The target is adenosylcobinamide-phosphate guanylyltransferase from Bacillales: MHFVTGGYFNGKRNWVKENYTADQWISAYNNAALIEDDSLFSGSTVVLEGLEQWTKNLSEKMVLDEARVYLSRIFDRWLQWEKEDACRRLIIIGTDITKGIVPMEKADRNWRDLTGWVYQDLVTRCSRVDIIWYGLPQTIKGGDNK

The starting design is an 80-residue minibinder: GSSEEEAEEEIAEIMAEEMMYALRMALRMLRNGGDIKKVMKAYRQIQKVFKKHKKHMKKENAKRVRELLKEVREELKKRQ

Computed backbone of the complex, before any changes:
Amino acid sequence: MHFVTGGYFNGKRNWVKENYTADQWISAYNNAALIEDDSLFSGSTVVLEGLEQWTKNLSEKMVLDEARVYLSRIFDRWLQWEKEDACRRLIIIGTDITKGIVPMEKADRNWRDLTGWVYQDLVTRCSRVDIIWYGLPQTIKGGDNK
Amino acid sequence: GSSEEEAEEEIAEIMAEEMMYALRMALRMLRNGGDIKKVMKAYRQIQKVFKKHKKHMKKENAKRVRELLKEVREELKKRQ
């Protein structure tokens, strides 16, 4: 799996479009639900965009520790789907919302905390991780063999 | 209110840090034979976003972003 992150307006979507031809593009910003069942993936190259929006939704519905475990199980299913076929590639895009001062509102703190934990859990499962800075990539995992 | 202004200032400070990091990376790329077209695109975008949001930045950070923008522009001229 390839995790692509960075701040708002840093060109993550465009960078992924320049580096991959997606067979399927699933975006939380278009109100797409989080895909739990990998049978819903179509084609070999799948992009899942807006992970921070899915963590927001879960942080409002669930106890945070339970939401984290739930997402970890989904990440394991995604990784298994990708491993079953050498042609498969899963790209996950998530905005980094953890910078700055700790929010005063509990809901915003919960969102920030869950997103931070989930991004750490996703990084451990990904073979490659990039931070995008105004369209410029910083490879922070998996860049050694390029 | 004042909480909205504080949020705008916090966002602007985050933007300034991201701009400085991206501009330093752009300078390294130019000096090491990196992709000039990608640097030009990043430079134009940073310049546009900086112009829009600089009024909410601390003066020292706005000055550093401005200085880095000038350095990148000068390095791009050498390669055009």

The site comprises strand residues W133, L136, P137 and Q138, loop residues G7, F9, N10, G11, K99, G100, I101 and Y134, and the target's helical E18. The binder meets it with two helices, the first carrying positions 10 to 29 and the second positions 41 to 46. All structures and binding changes here are computed, not measured. Each variant is compared with the template, the best design so far.

In the model, E10L appears to compromise binding. The binder's E10, on helix 1, rests against target I101, whereas leucine finds no lasting contact. The salt bridge from binder E18 to target K99 also disappears. A hydrophobic neighbor is evidently not enough to make leucine useful here.

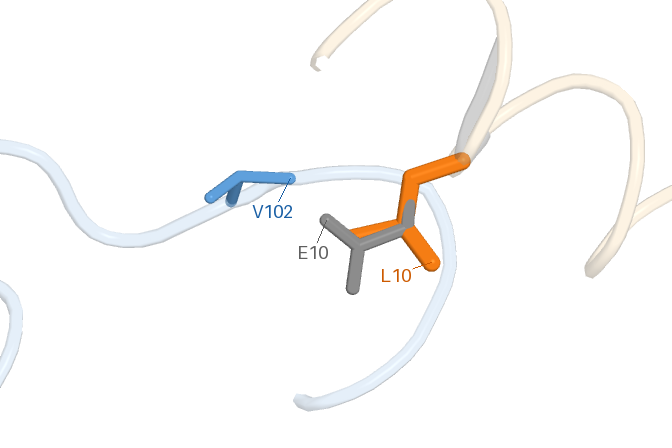
E10L near target V102, with the old binder laid onto the new pose; in all close-ups the old side chain is gray, the new one orange and target residues blue. The close-ups each come from a single predicted structure, whose polar contacts are dashed; the text goes by what most predictions agree on, which may be fewer bonds.

I14L probably impairs predicted binding. Isoleucine on helix 1 lies against target K99 and G100, but leucine reaches only G100. Binder E18 loses its bridge to K99, and binder A22 loses target W133 and Y134. Since the side chains are isomers, the loop seems sensitive to shape.

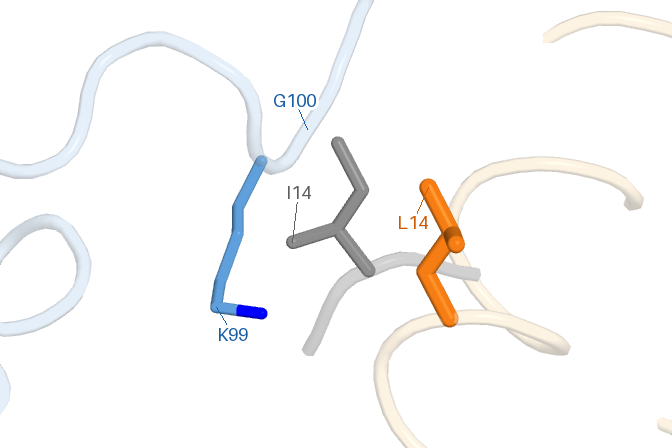
I14L with target K99 and G100.

Bottom line on E18K/M29L: much poorer predicted binding. The binder's E18 hydrogen-bonds to target N10, pairs with K99 and leans on W133, while its M29 covers L136. The variant has no reliable bound arrangement. Placing lysine beside K99 is a plausible cause, though the paired edits cannot be separated.

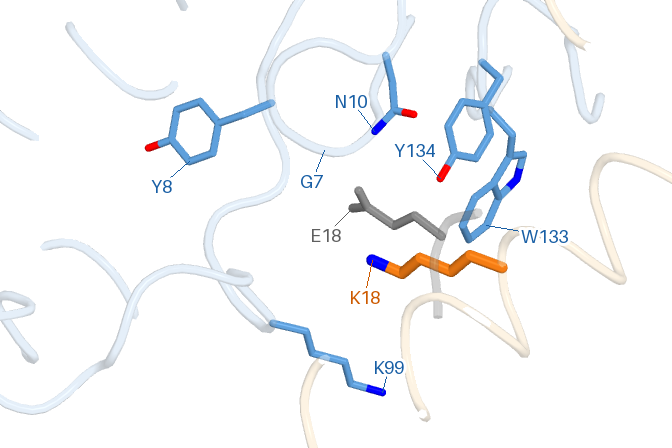
E18K with target G7, Y8, N10, K99, W133 and Y134.

By the calculation, M15R appears to be neutral. The binder's M15, on helix 1, has no regular partner, and arginine only grazes target Y8, F9 and Y134, as expected of a peripheral position. The bridge from binder E18 to K99 is lost here too, so its absence need not bring a net penalty. The template stays.

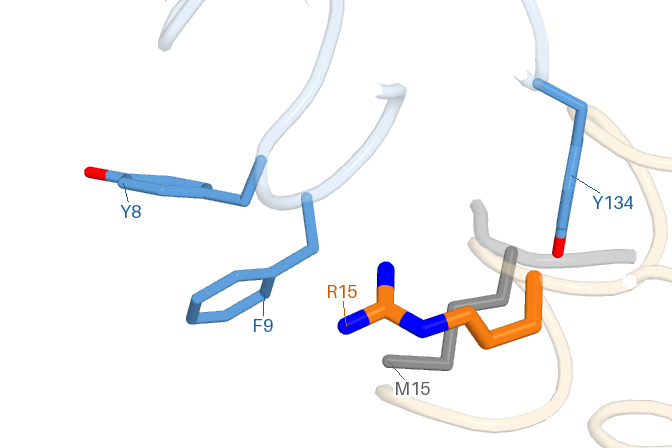
M15R with target Y8, F9 and Y134.

A26V probably weakens binding in the model. Alanine and valine alike just brush target L136, so the contacts do not explain the loss. Valine's lower preference for helices may contribute.

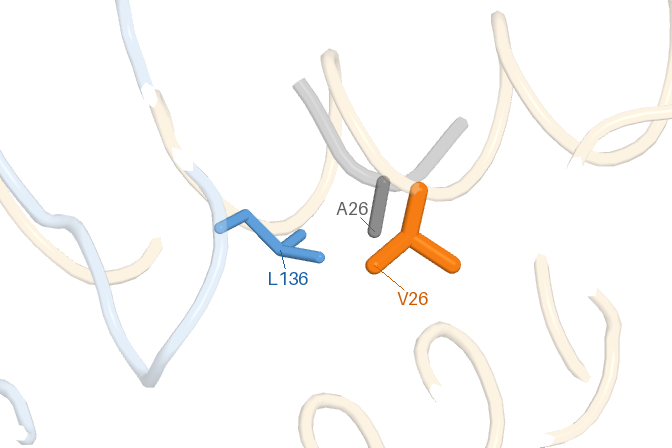
A26V with target L136.

For A42E/Q45W, the prediction is much poorer binding. On helix 2, A42 sits against target Y134 and L136, and Q45 against Y134. The variant cannot be placed on the target with confidence. Either a charge against this largely nonpolar surface or the bulk of tryptophan could be responsible.

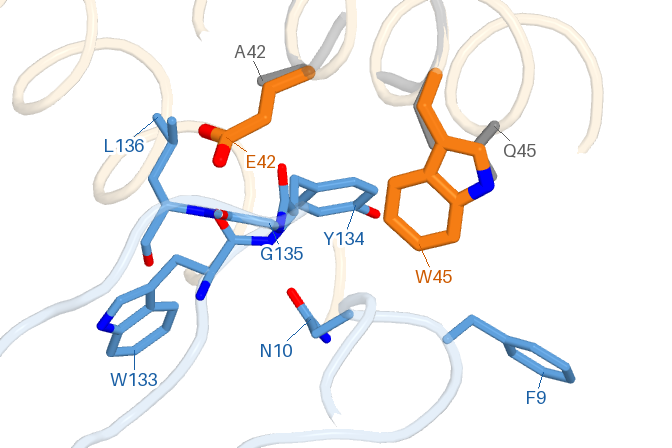
A42E/Q45W laid onto the template's pose, with target F9, N10, W133, Y134, G135 and L136.

In the model, M29P/K38Y appears to compromise binding severely. Tyrosine on helix 2 settles against target L136 and P137, where lysine only skimmed L136, but proline gives up the hold of M29 on L136. Proline also lacks the backbone NH that a helix uses for hydrogen bonding, so damage to helix 1 may outweigh any benefit from the tyrosine.

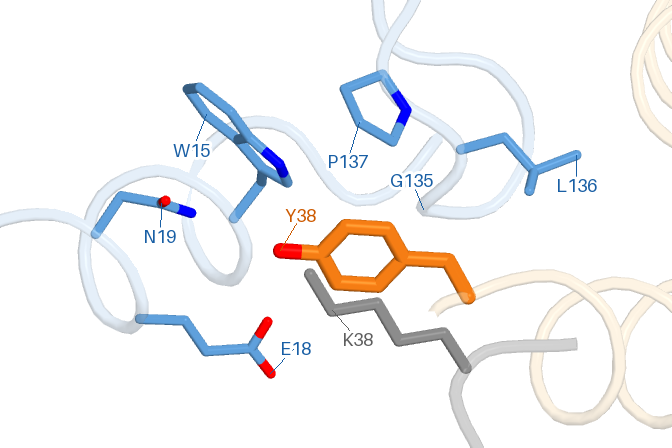
K38Y with target W15, E18, N19, G135, L136 and P137.

V39I probably makes no difference to predicted binding. Both side chains make only glancing contact with target L136 from helix 2. The extra carbon seems tolerated but unused, and the edit is not kept.

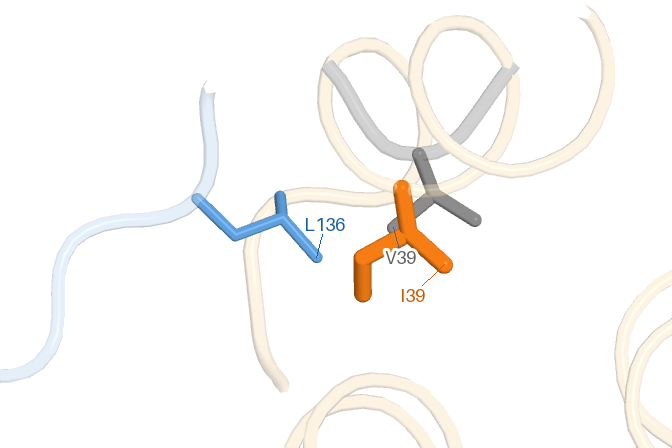
V39I with target L136.

Bottom line on A42M: much poorer predicted binding. Methionine keeps target L136 but loses Y134. Binder K38 and H53 gain contact with L136 and F9, respectively, while binder E18 and A22 leave W133 and Y21 loses its hydrogen bond to Q138. These scattered changes suggest that the longer side chain shifts the whole binder.

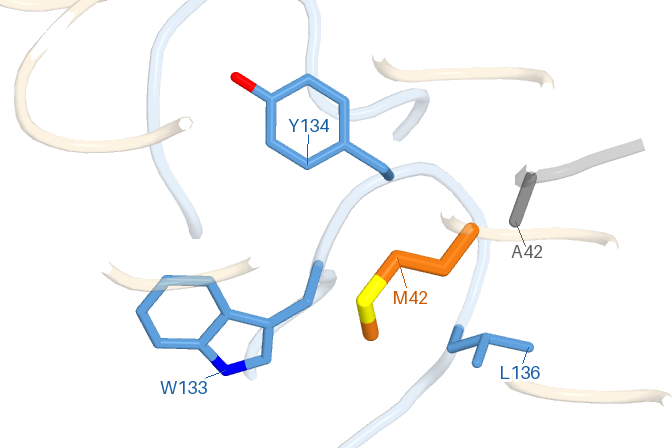
A42M with target W133, Y134 and L136.

By the calculation, M25N/V49A appears to reduce binding greatly. The binder's M25 lies across target W133 and L136, while the shorter, polar asparagine only skims L136, P137 and Q138. Position 49 remains at the fringe of Y134. Binder E18 and Y21 lose their polar links to K99 and Q138. Lost hydrophobic cover at 25 is a likely factor, although it is not tested alone.

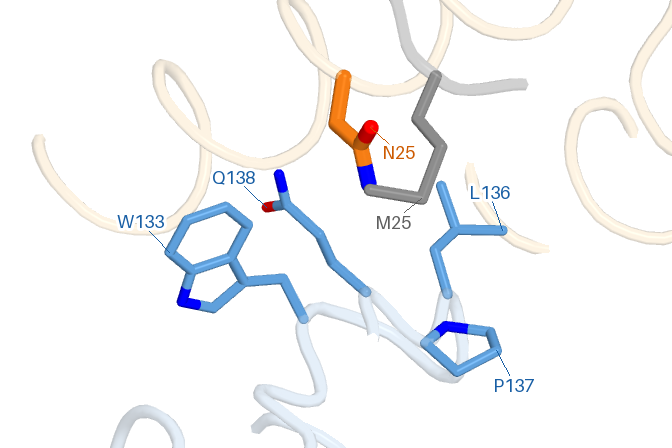
M25N with target W133, L136, P137 and Q138.

E18K/A42L probably impairs predicted binding severely. No dependable complex emerges. Each edit is suspect, since one reverses the charge facing target K99 and the other adds bulk beside Y134 and L136, where methionine already fares poorly.

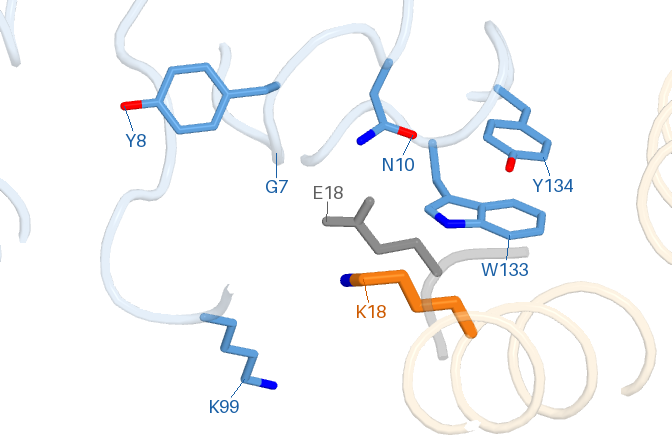
E18K with target G7, Y8, N10, K99, W133 and Y134.

For M25Y/A26R, the prediction is much poorer binding. The model finds no convincing placement, leaving no new contacts to interpret. A rigid ring replaces the flexible methionine over target W133 and L136, and a long, charged chain replaces the alanine near L136. Either could crowd this patch.

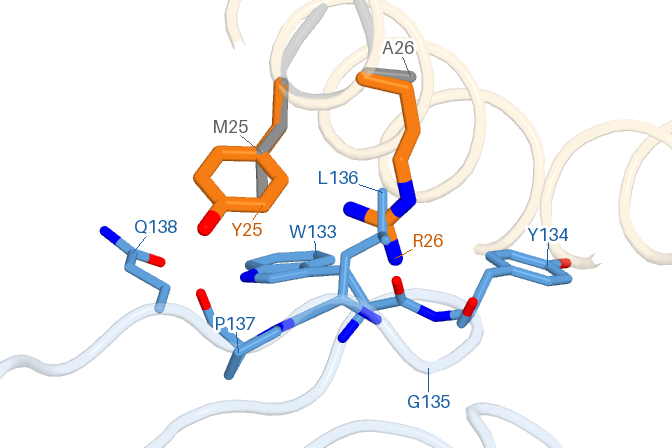
M25Y/A26R laid onto the template's pose, with target W133 through Q138.

In the model, I14S/M29Y appears to compromise binding badly. Serine trades isoleucine's packing on target K99 and G100 for a hydrogen bond to the G100 backbone, and tyrosine fails to hold L136. Binder E18, M19 and A22 also lose contact with K99, Y134 and W133, respectively. The new bond apparently cannot offset losses spread along helix 1.

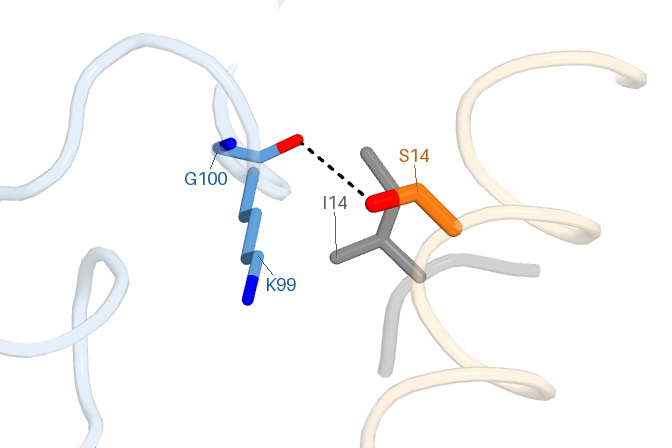
I14S with target K99 and G100.

Y21R probably leaves predicted binding unchanged. Tyrosine on helix 1 packs against target W133 and Q138 and hydrogen-bonds to the latter. Arginine retains only W133, and the bridge from binder E18 to K99 lapses. Contact with the indole ring may be enough at this position, but the template stays.

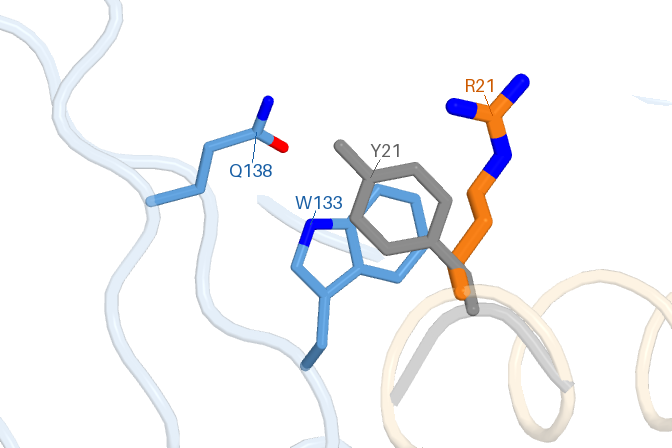
Y21R with target W133 and Q138.

Bottom line on Q45M: improved predicted binding. Glutamine on helix 2 touches target Y134, whereas methionine reaches both Y134 and N10, although binder A42 loses its contact with Y134. A flexible, nonpolar chain may cover the aromatic ring better than an amide does. This variant becomes the template.

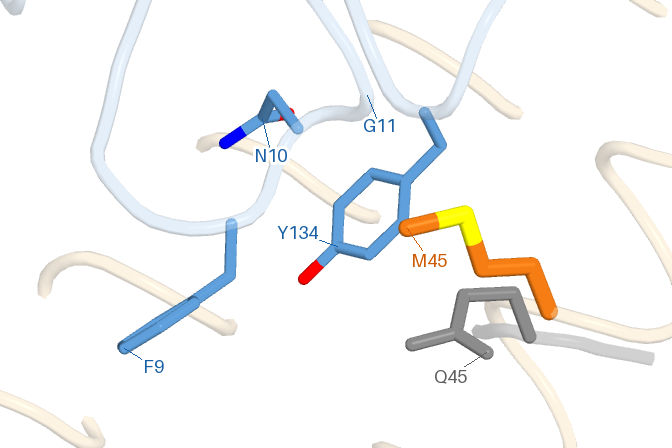
Q45M with target F9, N10, G11 and Y134.

By the calculation, E18Y appears to weaken binding sharply. Tyrosine contacts target G6, G7, D96, K99 and W133 and hydrogen-bonds to D96, but forfeits glutamate's hydrogen bond to N10 and salt bridge to K99. Binder M45 loses N10, and binder E10 loses a hydrogen bond to the I101 backbone present in the new template. This single edit suggests that a well-placed carboxylate is worth more here than broader contact.

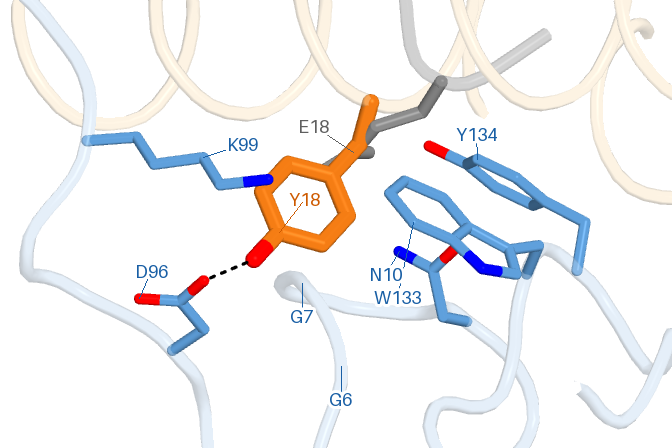
E18Y with target G6, G7, N10, D96, K99, W133 and Y134.

A42V probably impairs binding greatly in the model. Valine keeps alanine's contact with target L136 and binder K38 joins it, but binder M45 no longer reaches N10. Together with A42M, this implies that even a modest enlargement disturbs how helix 2 sits.

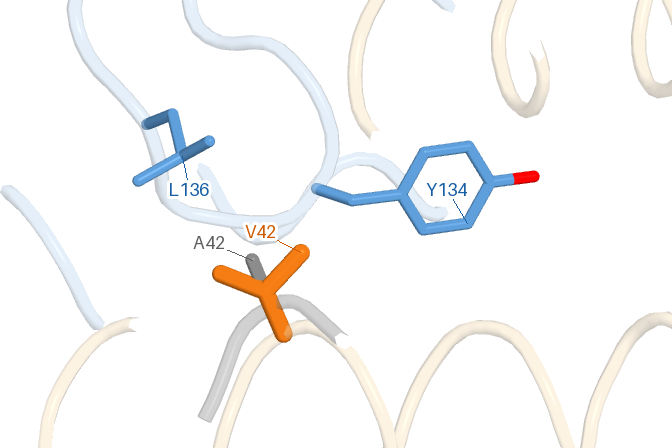
A42V with target Y134 and L136.

For M19Y/M25T, the prediction is much poorer binding. The template's methionines on helix 1 cover target Y134 from position 19 and W133 and L136 from position 25. Without them, no credible complex is found. Threonine may be too short and tyrosine too bulky, but their effects are not separable.

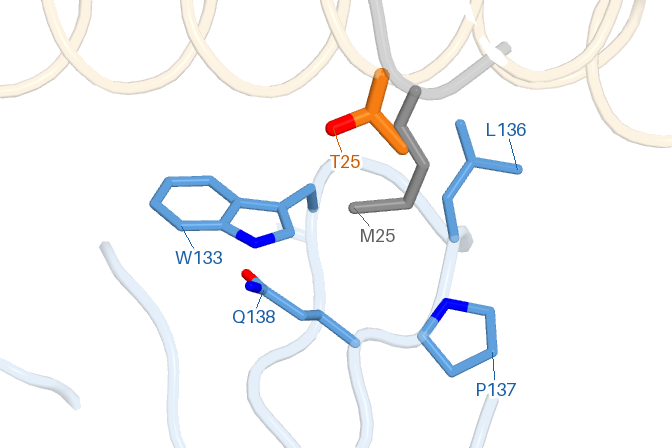
M25T with target W133, L136, P137 and Q138.

In the model, A7K/Y21H appears to boost binding. Neither alanine nor lysine at 7 engages the target consistently. In the current template Y21 only packs against target W133, and histidine keeps that contact while hydrogen-bonding to W133 and Q138. The compact ring, able to donate and accept hydrogen bonds, offers the more visible explanation, but an indirect effect of lysine is not excluded. Both edits are kept.

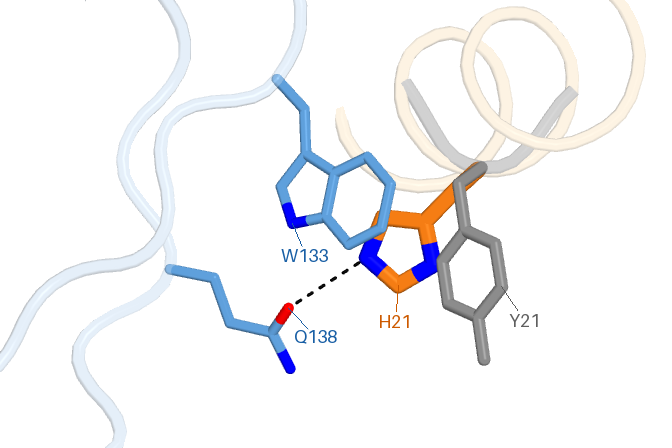
Y21H with target W133 and Q138.

The best design is thus A7K/Y21H/Q45M, with a confidently modelled interface and predicted binding far better than at the start.

Its sequence is: GSSEEEKEEEIAEIMAEEMMHALRMALRMLRNGGDIKKVMKAYRMIQKVFKKHKKHMKKENAKRVRELLKEVREELKKRQ

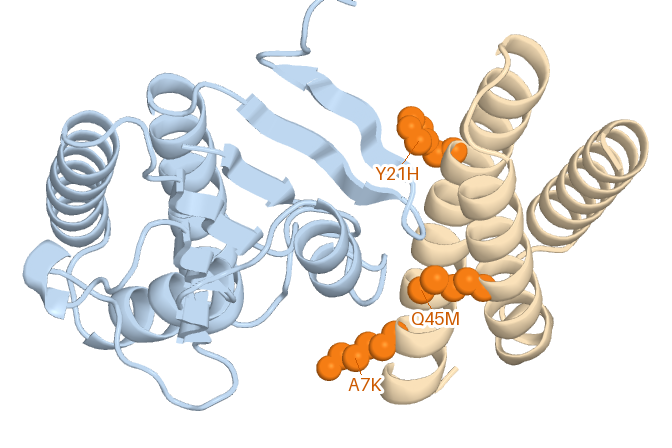
The final complex, with the target pale blue, the binder pale orange and side chains that differ from the start as orange spheres.

The predictions favor a binder that covers target W133, Y134 and L136 with flexible, nonpolar side chains. Binder M19, M25, M29 and M45 supply most of this cover, supported by A22, I46 and V49, though only methionine at 45 is shown to help by an isolated edit. Close to this surface, alanine is preferred at 42 and, less strongly, at 26.

Around that patch, the predictions favor glutamate at binder position 18, facing target N10 and K99, and a residue at 21 that lies against W133, with histidine adding hydrogen bonds to W133 and Q138. The target's K99–I101 loop is best served by binder I14 and E10, while binder K41 pairs with the target's E18. Positions 15 and 39 tolerate the edits tried. The changes to avoid are enlarging A42, replacing the binder's E18, and probably shortening M25 or putting proline into helix 1. New contacts tend not to help when they displace those already holding the helices in place.